# An antibody Fv against the death effector domain of caspase-8

The surface covered by the modelled binder was a mostly helical patch of the death effector domain (DED) of human caspase-8, where hydrophobic side chains lay among polar and charged ones. All structures and outcomes here were predictions, with no experiment behind them.

Target sequence: DFSRNLYDIGEQLDSEDLASLKFLSLDYIPQRKQEPIKDALMLFQRLQEKRMLEESNLSFLKELLFRINRLDLLITYLN

Starting Fv: VH: EVQLVQSGAEVKKPGESLKISCKGSGYTSTKYTVGWVRQMPGKGLEWMGIINDDGSLIRYSPSFQGQVTISADKSITTAYLQWSSLKASDTAMYYCARWENDGNDSKPHWGQGTLVTVSS VL: DIVMTQTPLSSPVTLGQPASISCRSSQSLRLSYGYNFLYWLQQRPGQPPRLLIYIGSNRASGVPDRFSGSGAGTDFTLKISRVEAEDVGVYYCMQLFEYPFTFGGGTKVEIK

Residues were numbered sequentially along each chain, not by an antibody scheme. Each variant was made from, and compared with, the best design so far, called the baseline. The starting design had no reliable position on the target, so its contacts could not be assigned.

## The heavy-chain loops and CDR-L1

Glutamine in place of light-chain Leu31, in CDR-L1, scored as poorly as the start. The substitution traded a hydrophobic branch for an amide able to form hydrogen bonds, but neither design settled on the target, and leucine stayed.

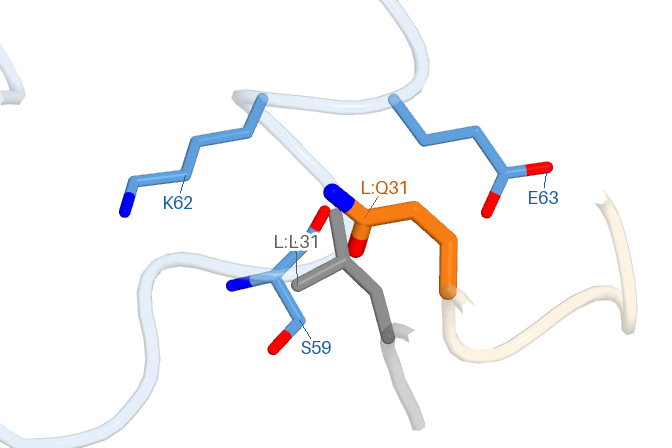
Glutamine in place of light-chain Leu31, with the old side chain gray, the new one orange, and target Ser59, Lys62 and Glu63 blue. In every panel, a dashed line is a polar contact in that particular model; the discussion ignores those that don't recur across predictions.

Threonine in place of heavy-chain Asn101, in CDR-H3, was predicted to make no difference. The side chain remained small and polar while gaining a branch near the backbone, and the binding mode remained undefined.

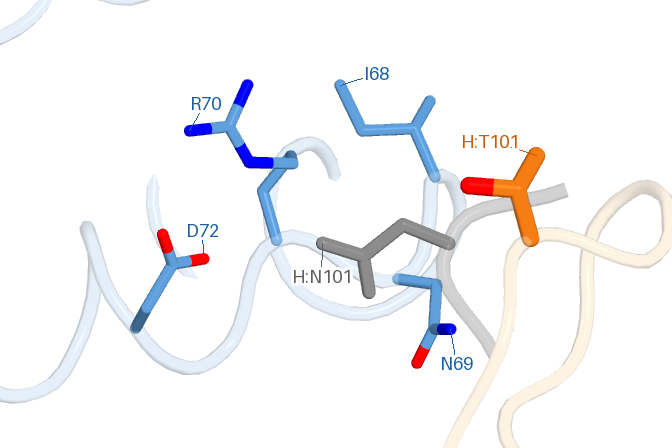
Threonine in place of heavy-chain Asn101, with target Asn69, Arg70 and Asp72.

With glutamate in place of heavy-chain Asp105, the Fv was no more likely to bind, by the model. Extending this CDR-H3 negative charge by one methylene produced no dependable interface.

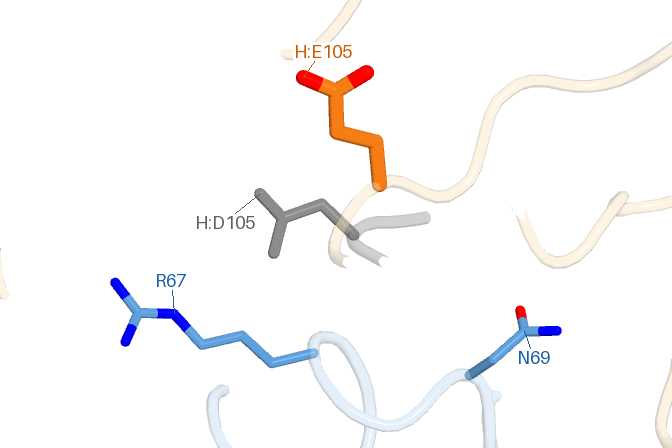
Glutamate in place of heavy-chain Asp105, with target Arg67 and Asn69.

Phenylalanine in place of heavy-chain Ser106 was neutral by the score. An aromatic ring offered CDR-H3 far more surface to bury than a hydroxyl did, yet the Fv still could not be placed reliably.

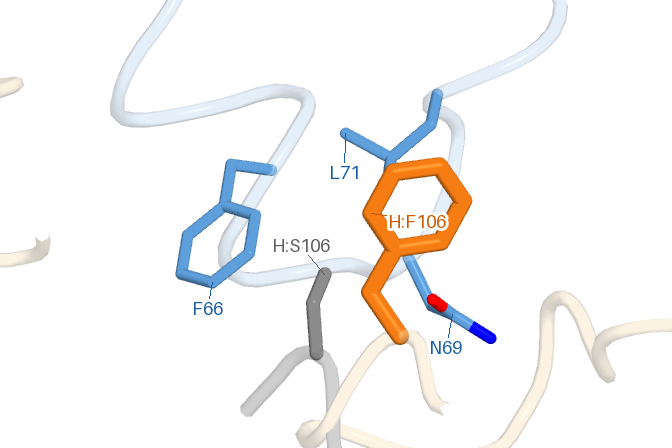
Phenylalanine in place of heavy-chain Ser106, with target Phe66, Asn69 and Leu71.

Tyrosine in place of heavy-chain Lys31, in CDR-H1, left the prediction equally poor. Neither the flexible, positive side chain nor the aromatic one gave contacts that could be trusted.

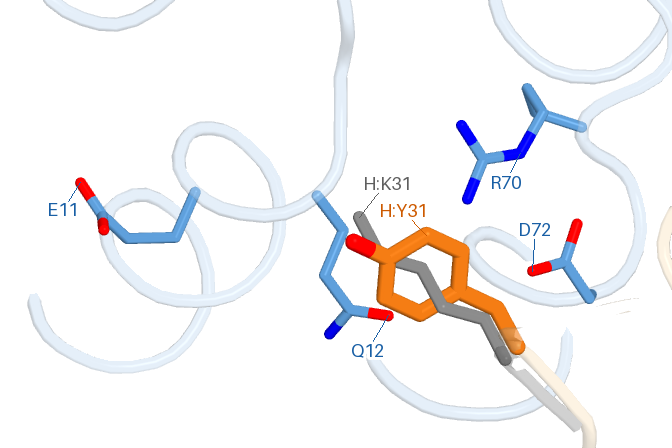
Tyrosine in place of heavy-chain Lys31, with the old binder overlaid on the new pose near target Gln12, Arg70 and Asp72.

Glycine in place of light-chain Leu31 was predicted to be neither helpful nor harmful. Removing the side chain and freeing the backbone left the complex as uncertain as glutamine had.

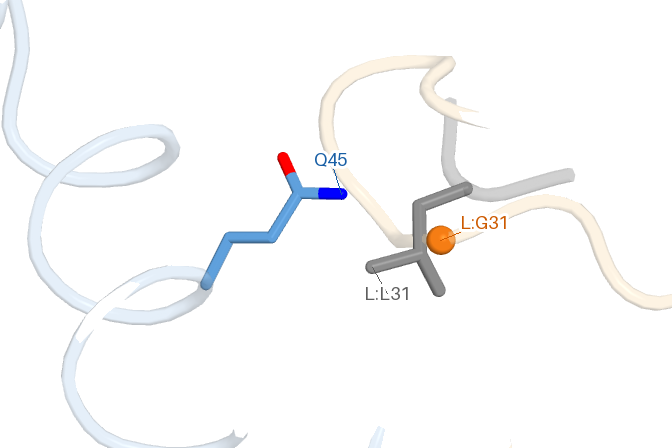
Glycine in place of light-chain Leu31, with the old binder overlaid on the new pose near target Gln45.

Isoleucine in place of light-chain Tyr35, also in CDR-L1, scored level with the start. Exchanging the phenol ring for a smaller aliphatic group did not settle the Fv, and the starting design remained the baseline.

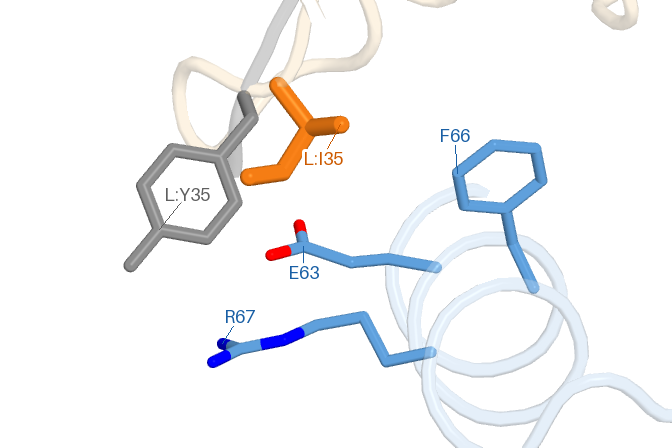
Isoleucine in place of light-chain Tyr35, with target Glu63, Phe66 and Arg67.

Valine in place of heavy-chain Leu57, in CDR-H2, was predicted to be helpful. The Fv now took a defined position, with the valine resting against target Tyr77. A shorter hydrophobic side chain may have fitted more easily beside that ring, although there were no reliable leucine contacts for comparison. This variant became the baseline.

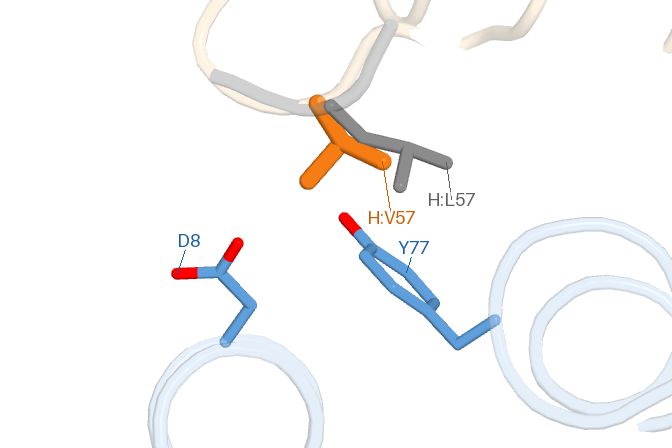
Valine in place of heavy-chain Leu57, with the old binder overlaid on the new pose near target Asp8 and Tyr77.

## Both chains along the target helices

Serine in place of heavy-chain Thr33, arginine in place of heavy-chain Glu100 and threonine in place of heavy-chain Gly103 together made the Fv less likely to bind, by the model. In the baseline, Thr33 of CDR-H1 had packed against target Thr76 and hydrogen-bonded to it. In CDR-H3, Glu100 had grazed target Asp72, and Gly103 had brushed target Asn69, Arg70 and Asp72. The variant lost its defined position and was dropped. The missing threonine methyl, the reversed charge or the loss of glycine's flexibility could each have contributed.

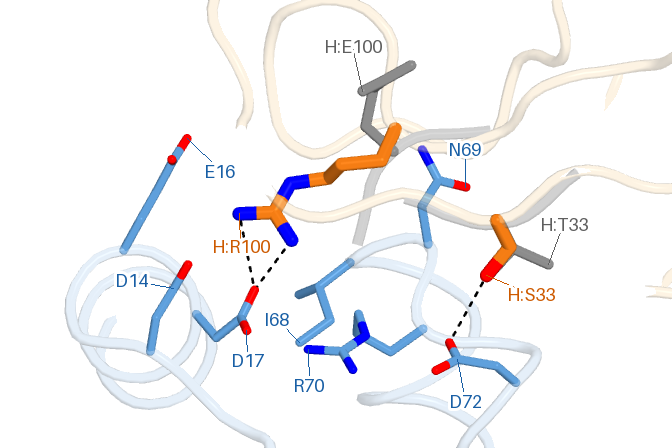
Arginine in place of heavy-chain Glu100 and serine in place of heavy-chain Thr33, with the old binder overlaid on the new pose near target Asp17, Asn69, Arg70 and Asp72.

A light-chain variant with valine in place of Tyr33, leucine in place of Phe37 and glutamine in place of Phe97 scored about the same as the baseline. The tyrosine had hydrogen-bonded to target Glu63 and lain against Glu63 and Arg67, whereas valine found no lasting partner. Leucine kept the contact with target Leu71 but lacked the phenylalanine's reach to Leu74 and Ile75. Position 97, in CDR-L3, stayed peripheral, skimming target Lys62 as well as Asn79.

Elsewhere, heavy-chain Arg59 exchanged its hydrogen bonds to the backbone of target Thr76 and Asn79 for a different bond to Asn79, and heavy-chain Asp105 replaced heavy-chain Ser106 against target Leu71. These adjustments may have offset the lost aromatic contacts. The baseline was kept.

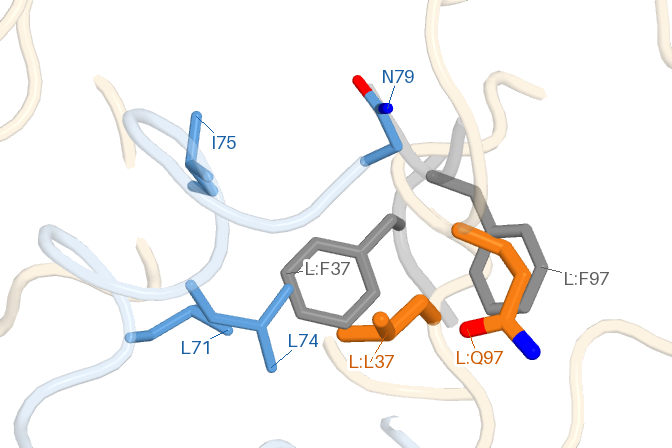
Leucine in place of light-chain Phe37 and glutamine in place of light-chain Phe97, with target Leu71, Leu74, Ile75 and Asn79.

On the heavy chain, valine in place of Thr33, asparagine in place of Val57 and tyrosine in place of Asn101 were jointly predicted to be harmful. Asn101 had lain against target Asp72 and used its backbone to hydrogen-bond to target Arg70, but the variant had no dependable interface. Valine lacked the hydroxyl for a bond to target Thr76, asparagine was a more polar partner for target Tyr77, and tyrosine added bulk to CDR-H3. Their effects could not be separated, and none was retained.

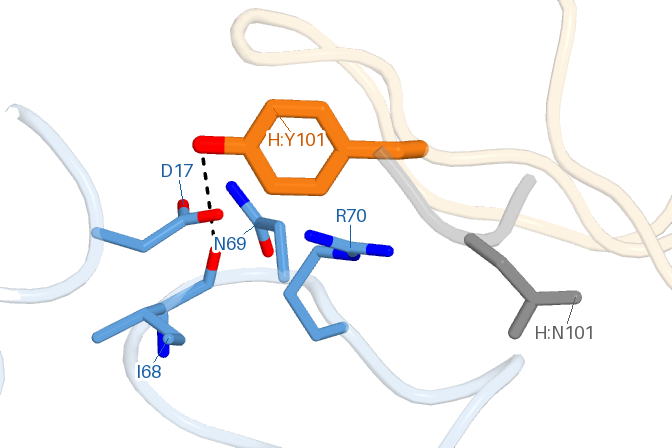
Tyrosine in place of heavy-chain Asn101, with the old binder overlaid on the new pose near target Asp17, Asn69 and Arg70.

Lysine in place of heavy-chain Asn101, isoleucine in place of light-chain Tyr33 and leucine in place of light-chain Phe97 were roughly harmless by the score. The result was doubtful, however, because the Fv could no longer be placed with confidence. The old hydrogen bonds to target Arg70 and Glu63 and the faint contact with Asn79 could not be traced, so the contacts did not explain the tie. The baseline stood.

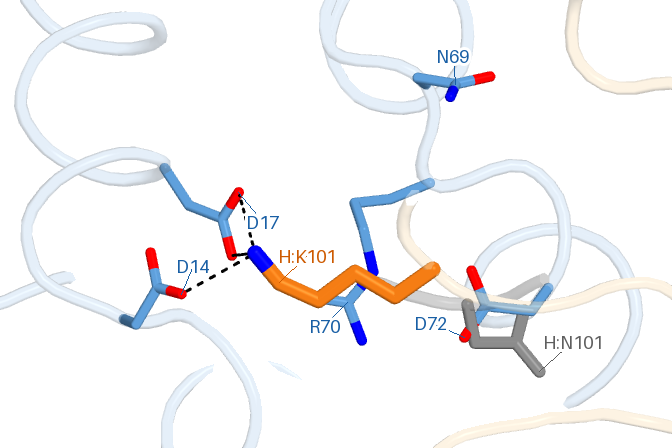
Lysine in place of heavy-chain Asn101, with the old binder overlaid on the new pose near target Asp14, Asp17, Arg70 and Asp72.

The variant with leucine in place of heavy-chain Thr33, proline in place of heavy-chain Asp105 and leucine in place of light-chain Phe97 was inferior by the score. Its binding mode was unresolved, and it was set aside. Of the replaced residues, only Thr33 had made firm contact, so losing its bond to target Thr76 was a plausible cause. Proline could also have distorted CDR-H3, even though Asp105 had held no steady contact.

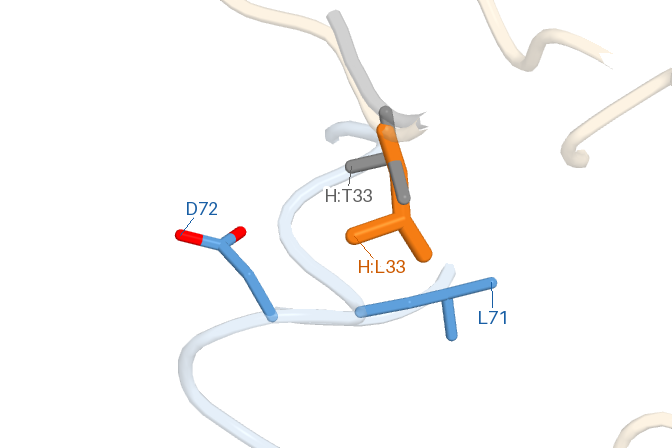
Leucine in place of heavy-chain Thr33, with the old binder overlaid on the new pose near target Leu71 and Asp72.

Isoleucine in place of light-chain Leu96, in CDR-L3, was predicted to be harmless. Its packing moved from target Ile75 to Leu71, while its backbone hydrogen bond to target Asn79 persisted. Heavy-chain Thr33 and Ile50 now met target Ile75, and heavy-chain Lys31 bonded to target Gln12. In return, heavy-chain Arg59 lost its bond to the backbone of target Thr76, and heavy-chain Ser106 left target Leu71. The trade appeared even and was not carried forward.

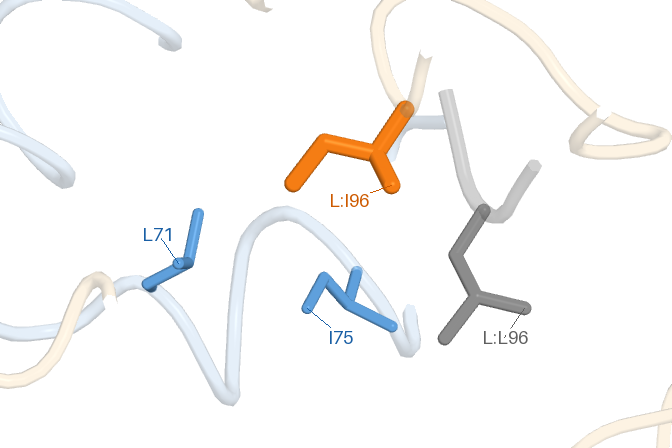
Isoleucine in place of light-chain Leu96, with target Leu71 and Ile75.

## CDR-H3 and its neighbours

Aspartate in place of heavy-chain Glu100 made the Fv more likely to bind, by the model. Both residues only grazed target Asp72, so the contacts did not explain the gain. The shorter side chain might have eased repulsion between the acids or better suited the loop. Asp100 joined heavy-chain Val57 in the baseline.

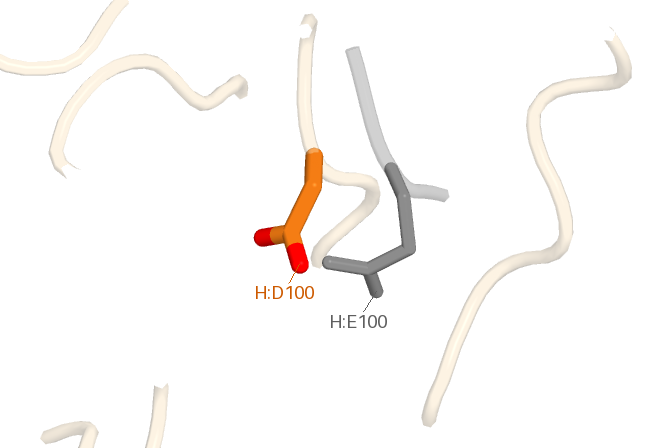
Aspartate in place of heavy-chain Glu100, with no target residue near enough to be drawn.

Glutamine in place of heavy-chain Val57, methionine in place of heavy-chain Asn101 and isoleucine in place of light-chain Phe101 were predicted to be very harmful together. The original residues had engaged target Tyr77, Arg70 and Ile75, respectively, and the variant had no reliable placement. With CDR-H2, CDR-H3 and CDR-L3 altered at once, no single substitution could be blamed, and all were discarded.

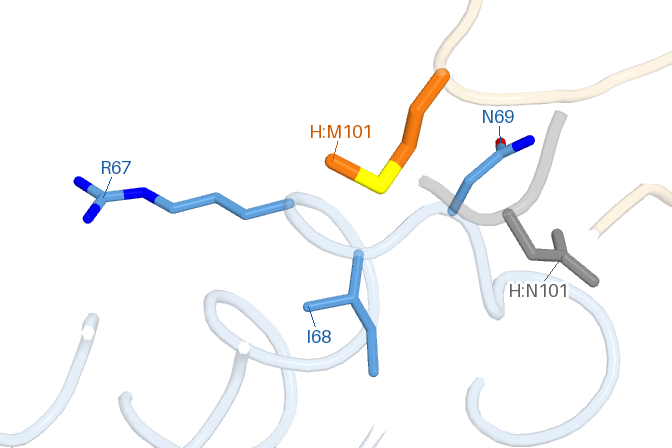
Methionine in place of heavy-chain Asn101, with the old binder overlaid on the new pose near target Arg67, Ile68 and Asn69.

Tyrosine in place of heavy-chain Asn101, this time alone, was far inferior by the score. The asparagine's backbone had hydrogen-bonded to target Arg70, whereas with tyrosine the whole interface became uncertain. Since tyrosine offered the same backbone groups, its large ring probably crowded the site or reshaped the loop. Asparagine was kept.

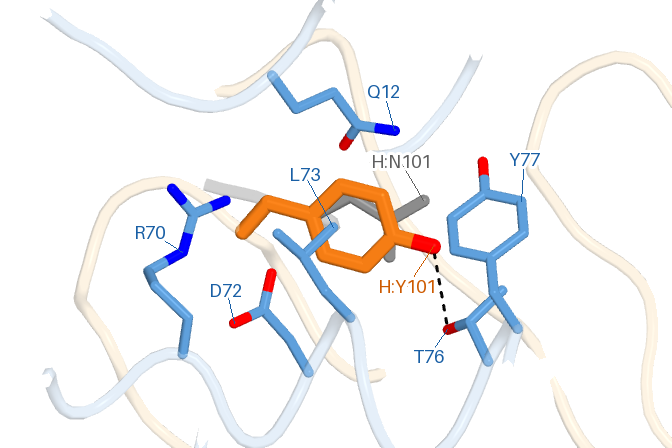
Tyrosine in place of heavy-chain Asn101, with target Gln12, Arg70, Asp72 and Thr76.

## The loops around target Phe66 to Leu71

A light-chain variant with aspartate in place of Gly34, isoleucine in place of Tyr35 and isoleucine in place of Leu96 was far more likely to bind, by the model. Where glycine had made no stable contact, Asp34 formed a salt bridge with target Arg67. Ile35 kept the tyrosine's contact with target Phe66 and also leaned on Arg67. Ile96 covered target Leu71 as well as Ile75 and preserved the backbone hydrogen bond to Asn79.

The Fv also shifted. Heavy-chain Thr33 gained a hydrogen bond to the backbone of target Asp72, while heavy-chain Ile50 and Asn52 came against target Ile75 and Thr76, respectively. Heavy-chain Trp99 lost its bond to Thr76, and heavy-chain Lys31 and Asn104 left target Gln12 and Asn69.

The salt bridge was an attractive explanation, since neither isoleucine had helped alone. However, those tests used earlier baselines, and aspartate was never tested by itself, so the gain belonged to the combination. All three entered the baseline.

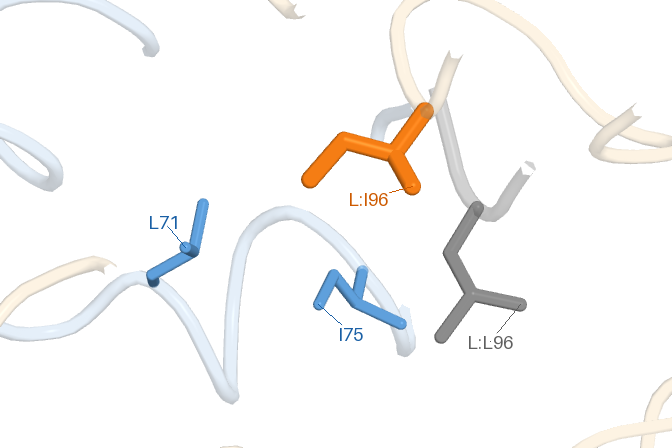
Isoleucine in place of light-chain Leu96, with target Leu71 and Ile75.

Glutamine in place of heavy-chain Asn101 was predicted to be harmless. Like asparagine in the shifted baseline, it rested against target Arg70 and hydrogen-bonded through its backbone to target Asn69. Heavy-chain Asp105 gained packing against target Leu71 and bonds to the backbone of Leu71 and Asp72, while light-chain Ile96 and Phe101 lost their packing against target Leu71 and Asn79, respectively. The longer amide seemed to fit but offered no clear advantage, so asparagine stayed.

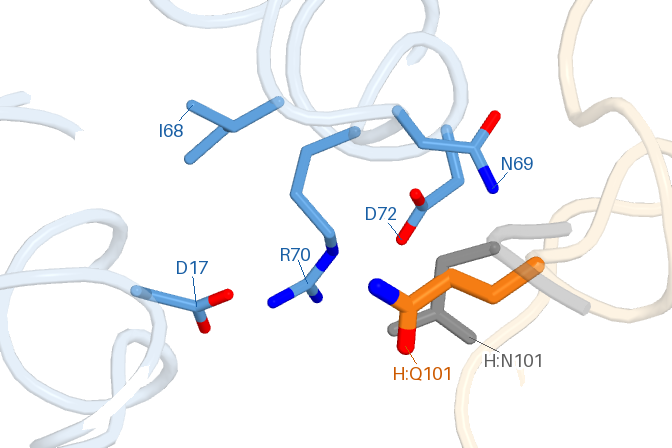
Glutamine in place of heavy-chain Asn101, with target Asn69, Arg70 and Asp72.

## The whole interface

The best design was far superior to the start by the score and had a confidently predicted interface. It carried heavy-chain Val57 and Asp100 with light-chain Asp34, Ile35 and Ile96.

Final Fv: VH: EVQLVQSGAEVKKPGESLKISCKGSGYTSTKYTVGWVRQMPGKGLEWMGIINDDGSVIRYSPSFQGQVTISADKSITTAYLQWSSLKASDTAMYYCARWDNDGNDSKPHWGQGTLVTVSS VL: DIVMTQTPLSSPVTLGQPASISCRSSQSLRLSYDINFLYWLQQRPGQPPRLLIYIGSNRASGVPDRFSGSGAGTDFTLKISRVEAEDVGVYYCMQIFEYPFTFGGGTKVEIK

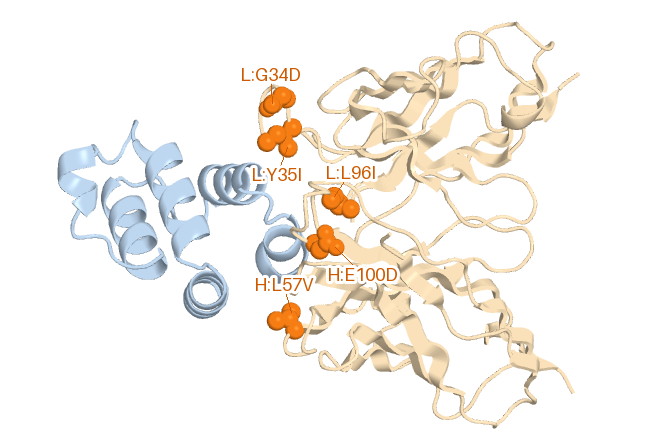
The final complex, with the target pale blue, the binder pale orange and the side chains that differ from the start as orange spheres.

The predictions favored hydrophobic cover for target Leu71 and Ile75, shared among heavy-chain Ile50 and Trp99 and light-chain Phe37, Ile96 and Phe101. Beside it, they favored a combination that set an acid at light-chain position 34 against target Arg67, with aliphatic light-chain Ile35 and Ile55 on target Phe66.

On the heavy chain, they favored compact, hydrophobic valine at position 57 against target Thr76 and Tyr77, the shorter acid at 100, and an amide at 101 beside target Arg70. Heavy-chain Thr33 supplied hydrogen bonds to target Asp72 and Thr76, and heavy-chain Arg59 to the backbone of target Ile75, Thr76 and Asn79.

The clearest thing to avoid was tyrosine at heavy-chain position 101. Replacing heavy-chain Thr33 or putting a polar amide at heavy-chain position 57 also always accompanied poorer predictions, though only in combined variants. The aromatic rings at light-chain positions 33, 37 and 97 appeared more open to change.